Student: The target is a HEPN domain-containing protein from unclassified Candidatus Omnitrophota.

Target sequence: MHAFTESEKWLQKASDCYDDADILIDYGKKQGPVKIIYYSAFSCAKALLTLHKIKAVKHSSVMSLFGKVLVKEKGLDKKFGRFLNETFNKRKNADYTTSPEEFSRNELKGLLKTSSDFIQVTREYIAQIKLLNACVIAKDKKTAGVS

Starting binder: QKLTLRVPEGPYVYTIHAEGDKATFLRRPANSTDEAKFERDPSDRDNRLKREDGDLYLVIKMFGKEERAKIKQ

Predicted starting complex, target first:
Amino acid sequence: MHAFTESEKWLQKASDCYDDADILIDYGKKQGPVKIIYYSAFSCAKALLTLHKIKAVKHSSVMSLFGKVLVKEKGLDKKFGRFLNETFNKRKNADYTTSPEEFSRNELKGLLKTSSDFIQVTREYIAQIKLLNACVIAKDKKTAGVS
Amino acid sequence: QKLTLRVPEGPYVYTIHAEGDKATFLRRPANSTDEAKFERDPSDRDNRLKREDGDLYLVIKMFGKEERAKIKQ
């Protein structure tokens, strides 16, 4: 019953990245937080792909398989696939210039909101799979895992 | 027919409480007993226990897609 451990590590990383980005935005940073927000989104995607036992290492594979499996097959809101691709491109573009795009505080707050929503839906998805698995395993038991 | 399952996930404990044709998804902070009804999306209202051919199933919808788990007797 360790199927969830690696997925939960990716979710924790997503949360840590979100917290870091939130702090930097509060300090008035206008370009660095987007890279960190991307890594938060990437970590959510990795958590969910790992939950389905899909190994993807390259950024392009993670984005493609997230769209195919989690959005198309499982019905997660397609806005999270767009968010992953959008923040990837913003991060990538910033890495190739000495004059990277600066984002307004309002834009960064909007990205943080979507990042928070992505973390929330990822957590809820994992919890749902845990609950379904608890049904299959339990004979006359009321809980699985920590209880 | 009645089922209650709880799992921890991050800072929360998530619960499915199912009774008859209704199942409710609930959440509480891990360090609190203050549990509340929680909907992920409107399809959560269709979550239920269902008996088919003598077997009991938990039926839930995840983002509009039906998932079923057979409850072992």
């Amino acid at each position: 019953m360790h199927a969830f451990t690696e997925s939960e590590k990716w979710l924790q990383k997503a949360s840590d990245c979100y917290d870091d980005a939130d702090i930097l935005i509060d300090y008035g940073k206008k370009q660095g937080p987007v890279k960190i927000i991307y890594y938060s989104a990437f970590s959510c995607a990795k958590a969910l792909l790992t939950l389905h036992k899909i190994k993807a290492v390259k950024h392009s594979s993670v984005m493609s398989l997230f769209g195919k499996v989690l959005v198309k097959e499982k019905g997660l809101d397609k806005k999270f696939g767009r968010f992953l691709n959008e923040t990837f491109n913003k991060r990538k573009n910033a890495d190739y210039t000495t004059s990277p795009e600066e984002f307004s505080r309002n834009e960064l707050k909007g990205l943080l909101k979507t990042s928070s929503d992505f973390i929330q839906v990822t957590r809820e998805y994992i919890a749902q799979i845990k609950l379904l698995n608890a049904c299959v395993i339990a004979k006359d038991k009321k809980t699985a895992g920590v209880s | 027919q009645k089922l209650t399952l709880r799992v921890p996930e991050g800072p929360y404990v998530y619960t499915i409480h199912a009774e008859g044709d209704k199942a409710t998804f609930l959440r509480r902070p891990a360090n609190s007993t203050d549990e509340a009804k929680f909907e992920r999306d409107p399809s959560d209202r269709d979550n239920r226990l269902k008996r088919e051919d003598g077997d009991l199933y938990l039926v839930i919808k995840m983002f509009g897609k039906e998932e079923r788990a057979k409850i072992k007797q």

Tutor: Every structure and every change in binding here comes from prediction, not from measurement.

Student: What do D41S and I71V do in round 1?

Tutor: Predicted affinity is much higher, and this becomes the current lead. Binder Asp41 has no stable contact, while Ser41 grazes target Glu124, which also gains a hydrogen bond from binder Tyr14. Val71 rests on target Cys135, as Ile71 does. Removing a negative charge near Glu124 may help, but neither mutation is tested alone.

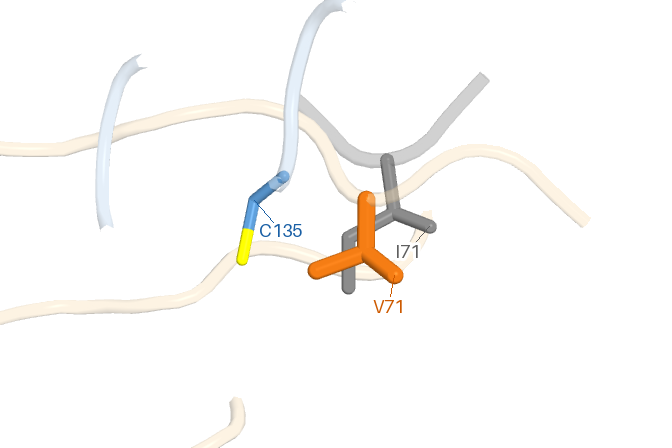
I71V beside target Cys135, with the old side chain gray, the new one orange and target residues blue. In every panel, a dashed line is a polar contact in that particular model; the text follows the consensus of the predictions, so the two can differ.

Student: How does K72R fare in round 2?

Tutor: Predicted binding is about the same, so the lead stays. Binder Lys72 makes a backbone hydrogen bond with target Cys135 and lies against Ala138 and Lys139. Arginine only brushes Cys135, suggesting those loop contacts are dispensable.

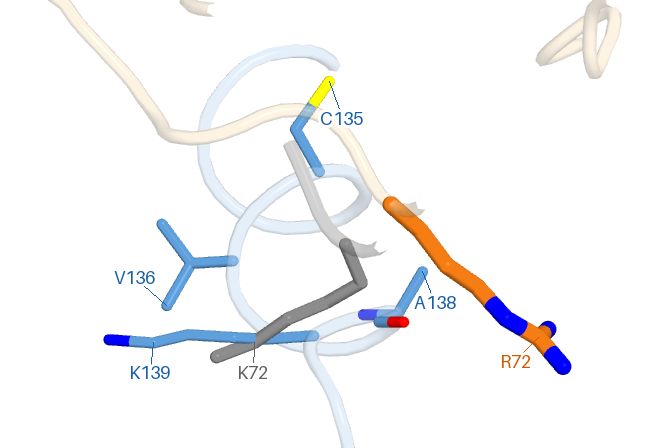
K72R with target Cys135, Val136, Ala138 and Lys139.

Student: And F63I in round 3?

Tutor: Computed binding goes down, and the mutation is dropped. Binder Phe63 sits in a loop against target Gly75, Leu76, Val121 and Tyr125. Isoleucine keeps all but Val121. Its shorter, branched shape may fit this greasy patch less well.

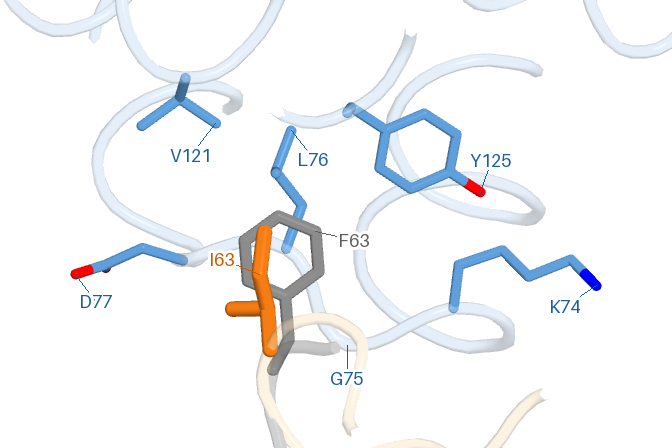
F63I with target Gly75, Leu76, Val121 and Tyr125.

Student: Round 4 pairs S41Y with M62I.

Tutor: That is a much poorer predicted binder, so neither is kept. Binder Tyr41 meets target Gln128 instead of Glu124, while Ile62 retains methionine's partners, target Tyr125, Gln128 and Ile129. The binder shifts, and its Tyr14 loses the hydrogen bond to Glu124. Added bulk at 41 or branching at 62 could be responsible.

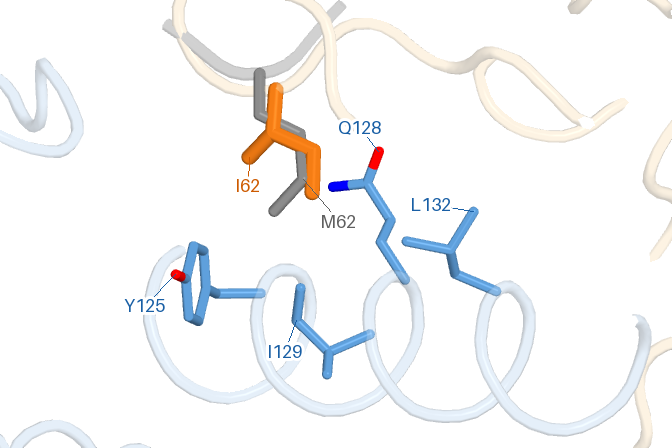
M62I with target Tyr125, Gln128, Ile129 and Leu132.

Student: What about V71F in round 5?

Tutor: Predicted affinity is essentially unchanged, and valine stays. Either side chain in this binder loop leans on target Cys135, so the ring seems to fit without adding anything.

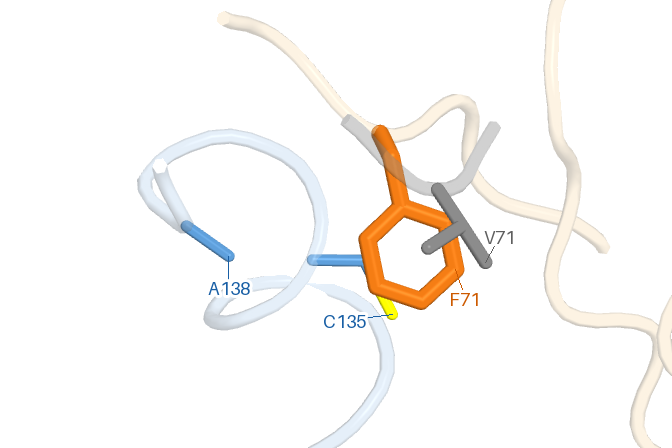
V71F with target Cys135 and Ala138.

Student: Round 6 brings S43A and F63Y.

Tutor: Predicted binding is weaker, and both are discarded. Binder Ser43 hydrogen-bonds to target Glu124 through its side chain and backbone, whereas alanine merely touches it. Tyr63 keeps phenylalanine's contacts but brings a hydroxyl to a largely nonpolar patch. Either change could be the cost.

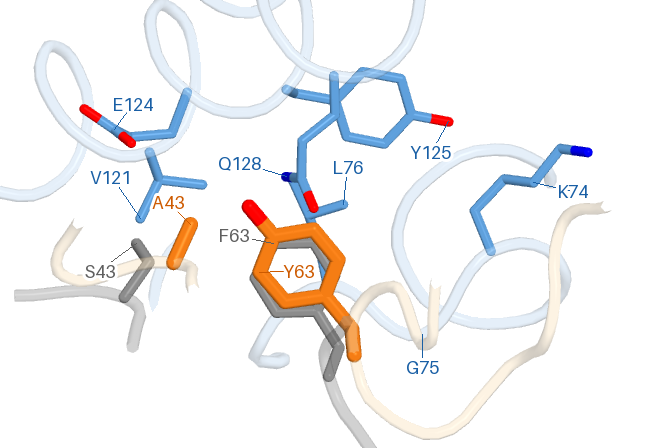
F63Y and S43A with target Leu76, Val121, Glu124 and Tyr125.

Student: What happens with V7A in round 7?

Tutor: Computed binding holds about level, and the lead is unchanged. In the binder's first strand, alanine still reaches target Lys130 and Leu131, so valine's extra methyl groups appear to matter little.

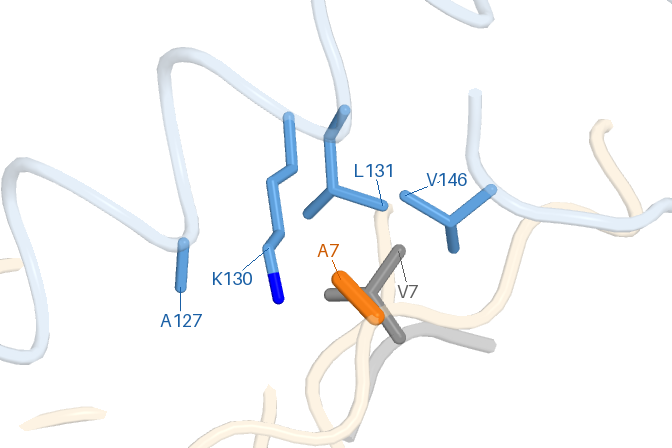
V7A with target Ala127, Lys130, Leu131 and Val146.

Student: And F25W in round 8?

Tutor: Predicted affinity is lower, so phenylalanine stays. From the binder's third strand, Phe25 covers target Glu124, Gln128 and Leu131. Tryptophan adds a hydrogen bond to Glu124 and a contact with Ala127, but binder Leu58 slips from target Leu132 to Leu131. The larger ring may disturb neighbouring packing by more than the bond repays.

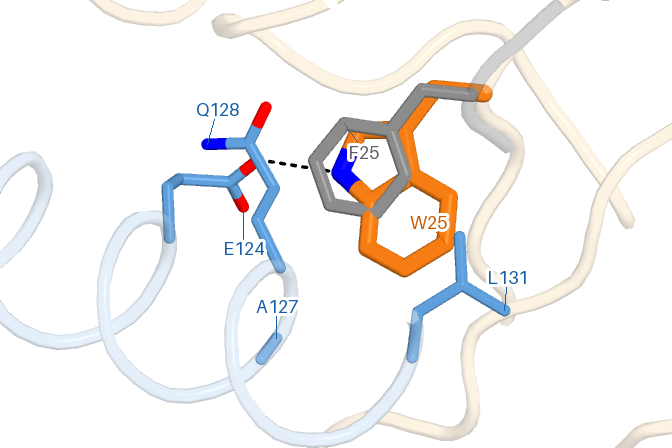
F25W with target Glu124, Ala127, Gln128 and Leu131.

Student: Round 9 combines V7A with Y14V.

Tutor: Computed binding goes down sharply, with no reliable bound structure, and the pair is rejected. Binder Tyr14 spans target Arg123, Glu124 and Ala127 and hydrogen-bonds to Glu124. Valine has neither that reach nor a hydroxyl. Since V7A alone is neutral, Y14V is the likelier cause, though the two may compound.

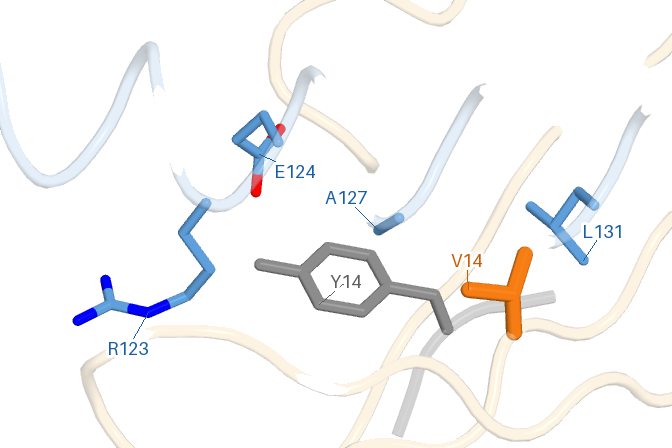
Y14V laid onto the earlier design's pose, with target Arg123, Glu124, Ala127 and Leu131.

Student: How does F63M do in round 10?

Tutor: It is about as good a predicted binder, and the lead stands. Binder Met63 keeps target Gly75, Leu76 and Tyr125 but loses Val121, just as isoleucine does. That lost contact therefore cannot explain round 3 by itself. Perhaps flexible methionine adapts where branched isoleucine cannot.

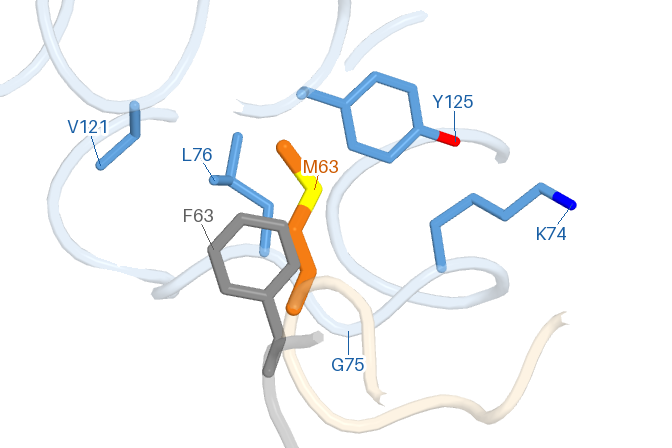
F63M with target Gly75, Leu76, Val121 and Tyr125.

Student: Round 11 tries E9K and A69L.

Tutor: Predicted binding is far weaker, no convincing complex emerges, and neither is kept. Binder Glu9 forms a salt bridge with target Lys130, despite lying near target Glu8, and lysine could turn that attraction into repulsion. Binder Ala69 sits against target Leu132, where leucine might be too large. Their effects cannot be separated.

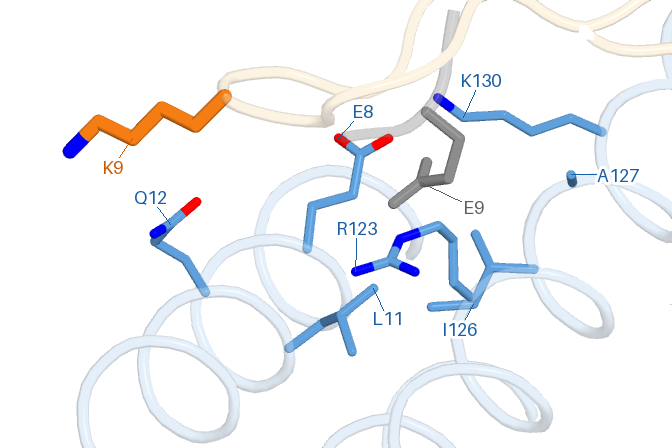
E9K laid onto the earlier design's pose, with target Glu8, Arg123, Ile126 and Lys130.

Student: What does M62Y do in round 12?

Tutor: Computed binding goes down, so methionine remains. Binder Tyr62 keeps target Tyr125 and Gln128 but loses Ile129, and nearby binder Ile60 loses Gln128. A rigid ring probably settles against this helix less well than a pliable chain.

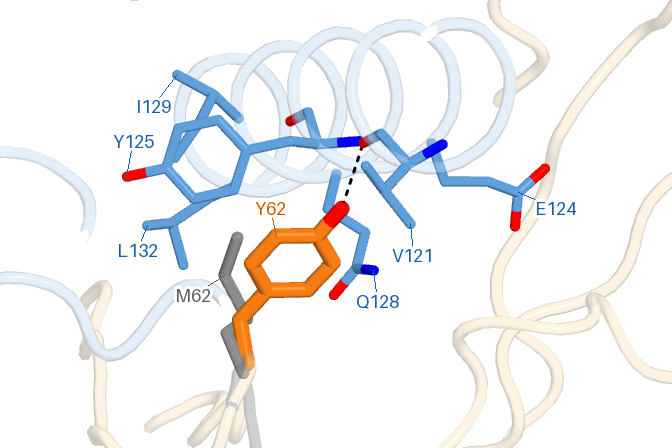
M62Y with target Tyr125, Gln128, Ile129 and Leu132.

Student: And I60L in round 13?

Tutor: Predicted affinity is higher, making this the current lead. In the binder's fifth strand, both side chains contact target Gln128 and Leu132, so the contacts don't explain the gain. Leucine branches farther from the backbone and may fit more snugly.

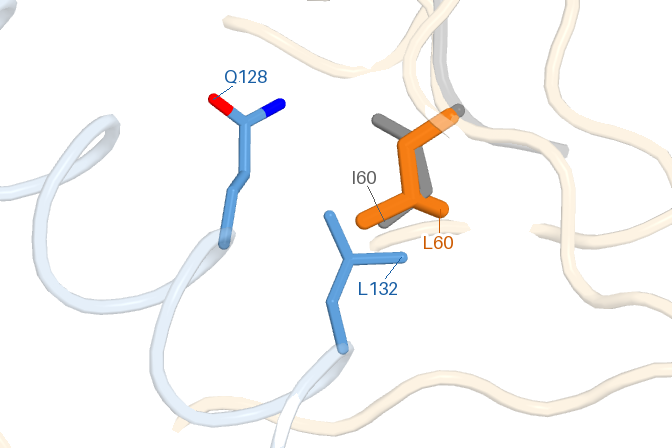
I60L with target Gln128 and Leu132.

Student: Round 14 puts V7A with K70P.

Tutor: The result is a far poorer predicted binder and is set aside. In this lead, binder Val7 touches target Ala127, Lys130, Leu131 and Val146, while alanine keeps only Lys130. Pro70, like Lys70, hardly meets the target, yet binder Lys72 loses its backbone bond to target Cys135. With V7A neutral earlier, I suspect proline distorts the sixth strand.

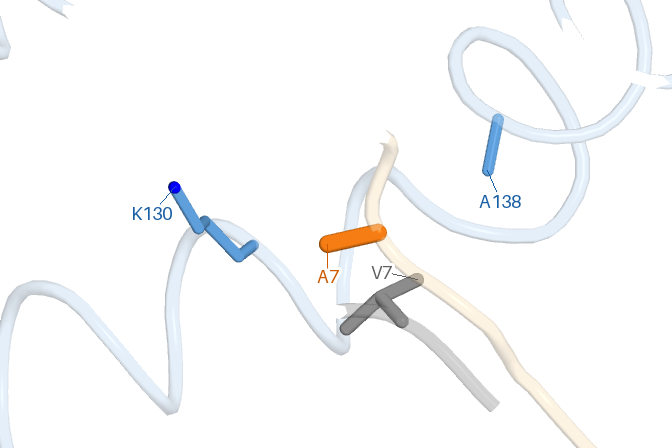
V7A with target Lys130 and Ala138, the old binder laid onto the new pose.

Student: What about T15W and P42M in round 15?

Tutor: Predicted affinity is much lower, and both are dropped. Binder Thr15 grazes target Leu131, but tryptophan finds no lasting partner. Binder Pro42 lies on target Gln120 and Glu124, while methionine meets Glu124, Ala127 and Gln128. The binder moves, and its Pro8 loses a backbone hydrogen bond to target Lys130. A loosened loop or a bulkier strand could be the cause.

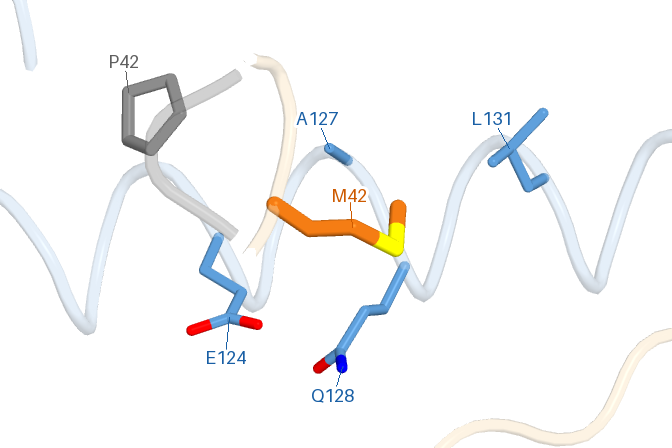
P42M with target Glu124, Ala127, Gln128 and Leu131, the old binder laid onto the new pose.

Student: Round 16 introduces E9R and S43R.

Tutor: Computed binding goes down steeply, leaving no dependable pose, so the lead stays. Binder Arg9 would replace the salt bridge to target Lys130 with like charges. Arg43 might attract target Glu124, but is probably too long to reproduce serine's close hydrogen bonding. Neither is isolated, though this echoes the charge reversal in round 11.

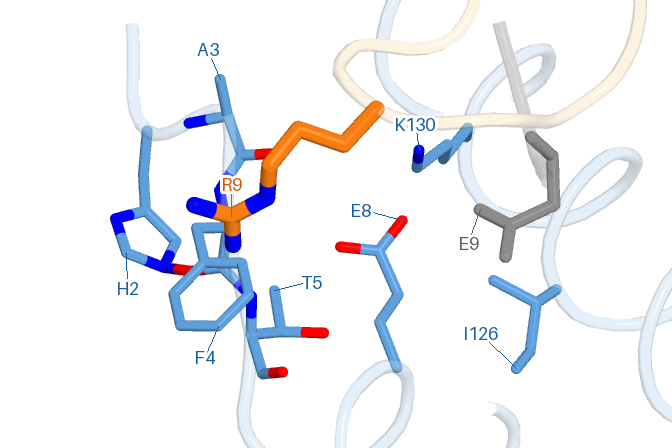
E9R laid onto the earlier design's pose, with target Glu8, Ile126 and Lys130.

Student: And R6H with R27K in round 17?

Tutor: Predicted binding is much the same, and neither is adopted. Binder Arg6 only skims target Leu131 and the tail, and histidine skims Leu131 alone. Binder Lys27 gives up arginine's salt bridge to target Glu124, and Tyr14's hydrogen bond goes too. Those bonds may be individually less important than they look.

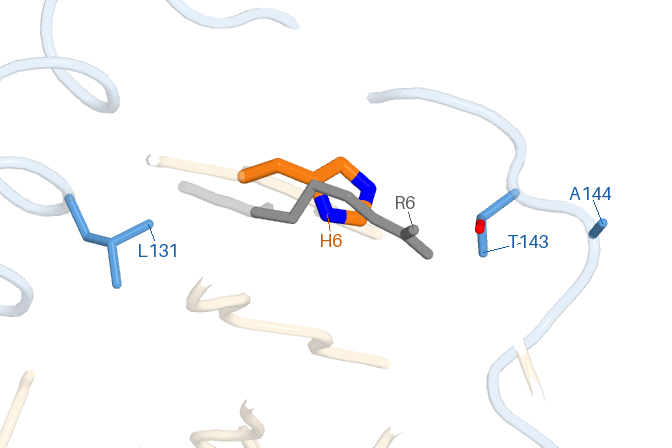
R6H with target Leu131, Thr143 and Ala144.

Student: Round 18 has R6Y and I16L.

Tutor: Predicted affinity barely moves, so the lead is retained. Binder Tyr6 also just brushes target Leu131, and Leu16 rests against it as isoleucine does. Position 6 seems peripheral, and the swap at 16 preserves a hydrophobic contact.

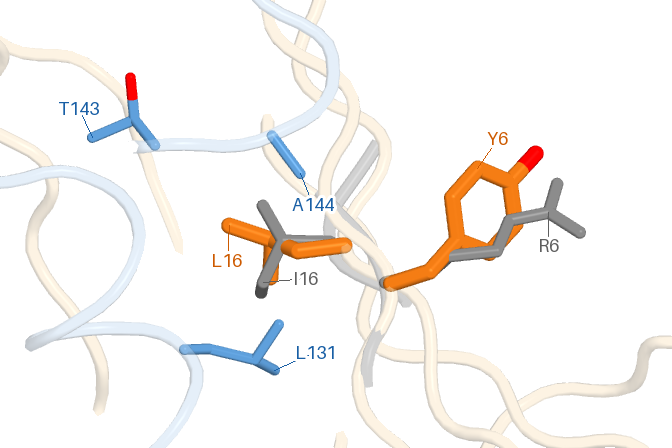
R6Y and I16L with target Leu131, Thr143 and Ala144.

Student: What does K70P do alone in round 19?

Tutor: Predicted binding is far weaker, with no credible complex, and it is rejected. Binder Lys70 scarcely touches target Cys135 and Val136, so the damage is probably structural: proline restricts the backbone and lacks the amide hydrogen used in strand pairing. This mutation could account for round 14 by itself.

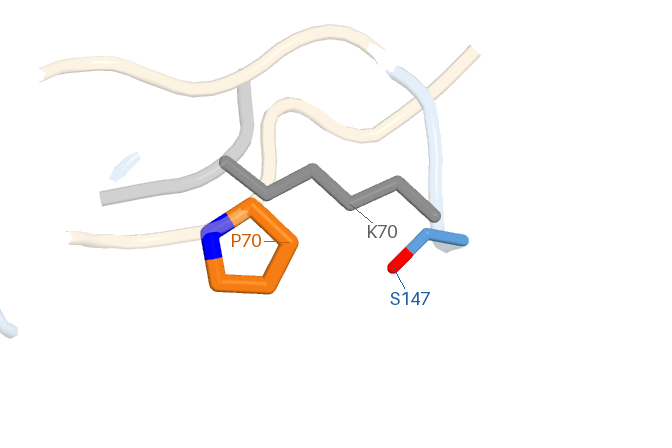
K70P laid onto the earlier design's pose, with target Ser147.

Student: Which design is best overall?

Tutor: The round 13 lead, carrying D41S, I60L and I71V. It is a far better predicted binder than the start, with a confidently modelled interface.

Final binder: QKLTLRVPEGPYVYTIHAEGDKATFLRRPANSTDEAKFERSPSDRDNRLKREDGDLYLVLKMFGKEERAKVKQ

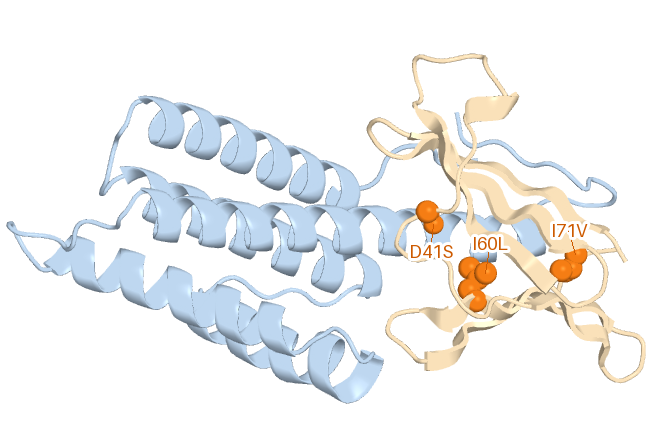
The final complex, with the target pale blue, the binder pale orange and side chains that differ from the start as orange spheres.

Student: So what does this target want from a binder?

Tutor: The predictions favor a sheet that covers the target helix from Gln120 to Cys135 with well-fitted hydrophobic side chains. On the binder, that means Phe25 and isoleucine or leucine at 16 against target Leu131, Leu60 against target Leu132, and Met62 against target Tyr125 and Ile129. Phenylalanine or methionine at 63 suits the patch around target Leu76.

Around target Glu124, they favor binder Tyr14, Pro42 and small, uncharged serines at 41 and 43, while acidic binder Glu9 complements target Lys130. These preferences are less certain because they come from paired mutations.

Binder positions 6, 7, 71 and 72 tolerate the changes tried. The predictions argue against proline at 70, larger rings at 25 or 62, isoleucine at 63 and, probably, a positive charge at 9.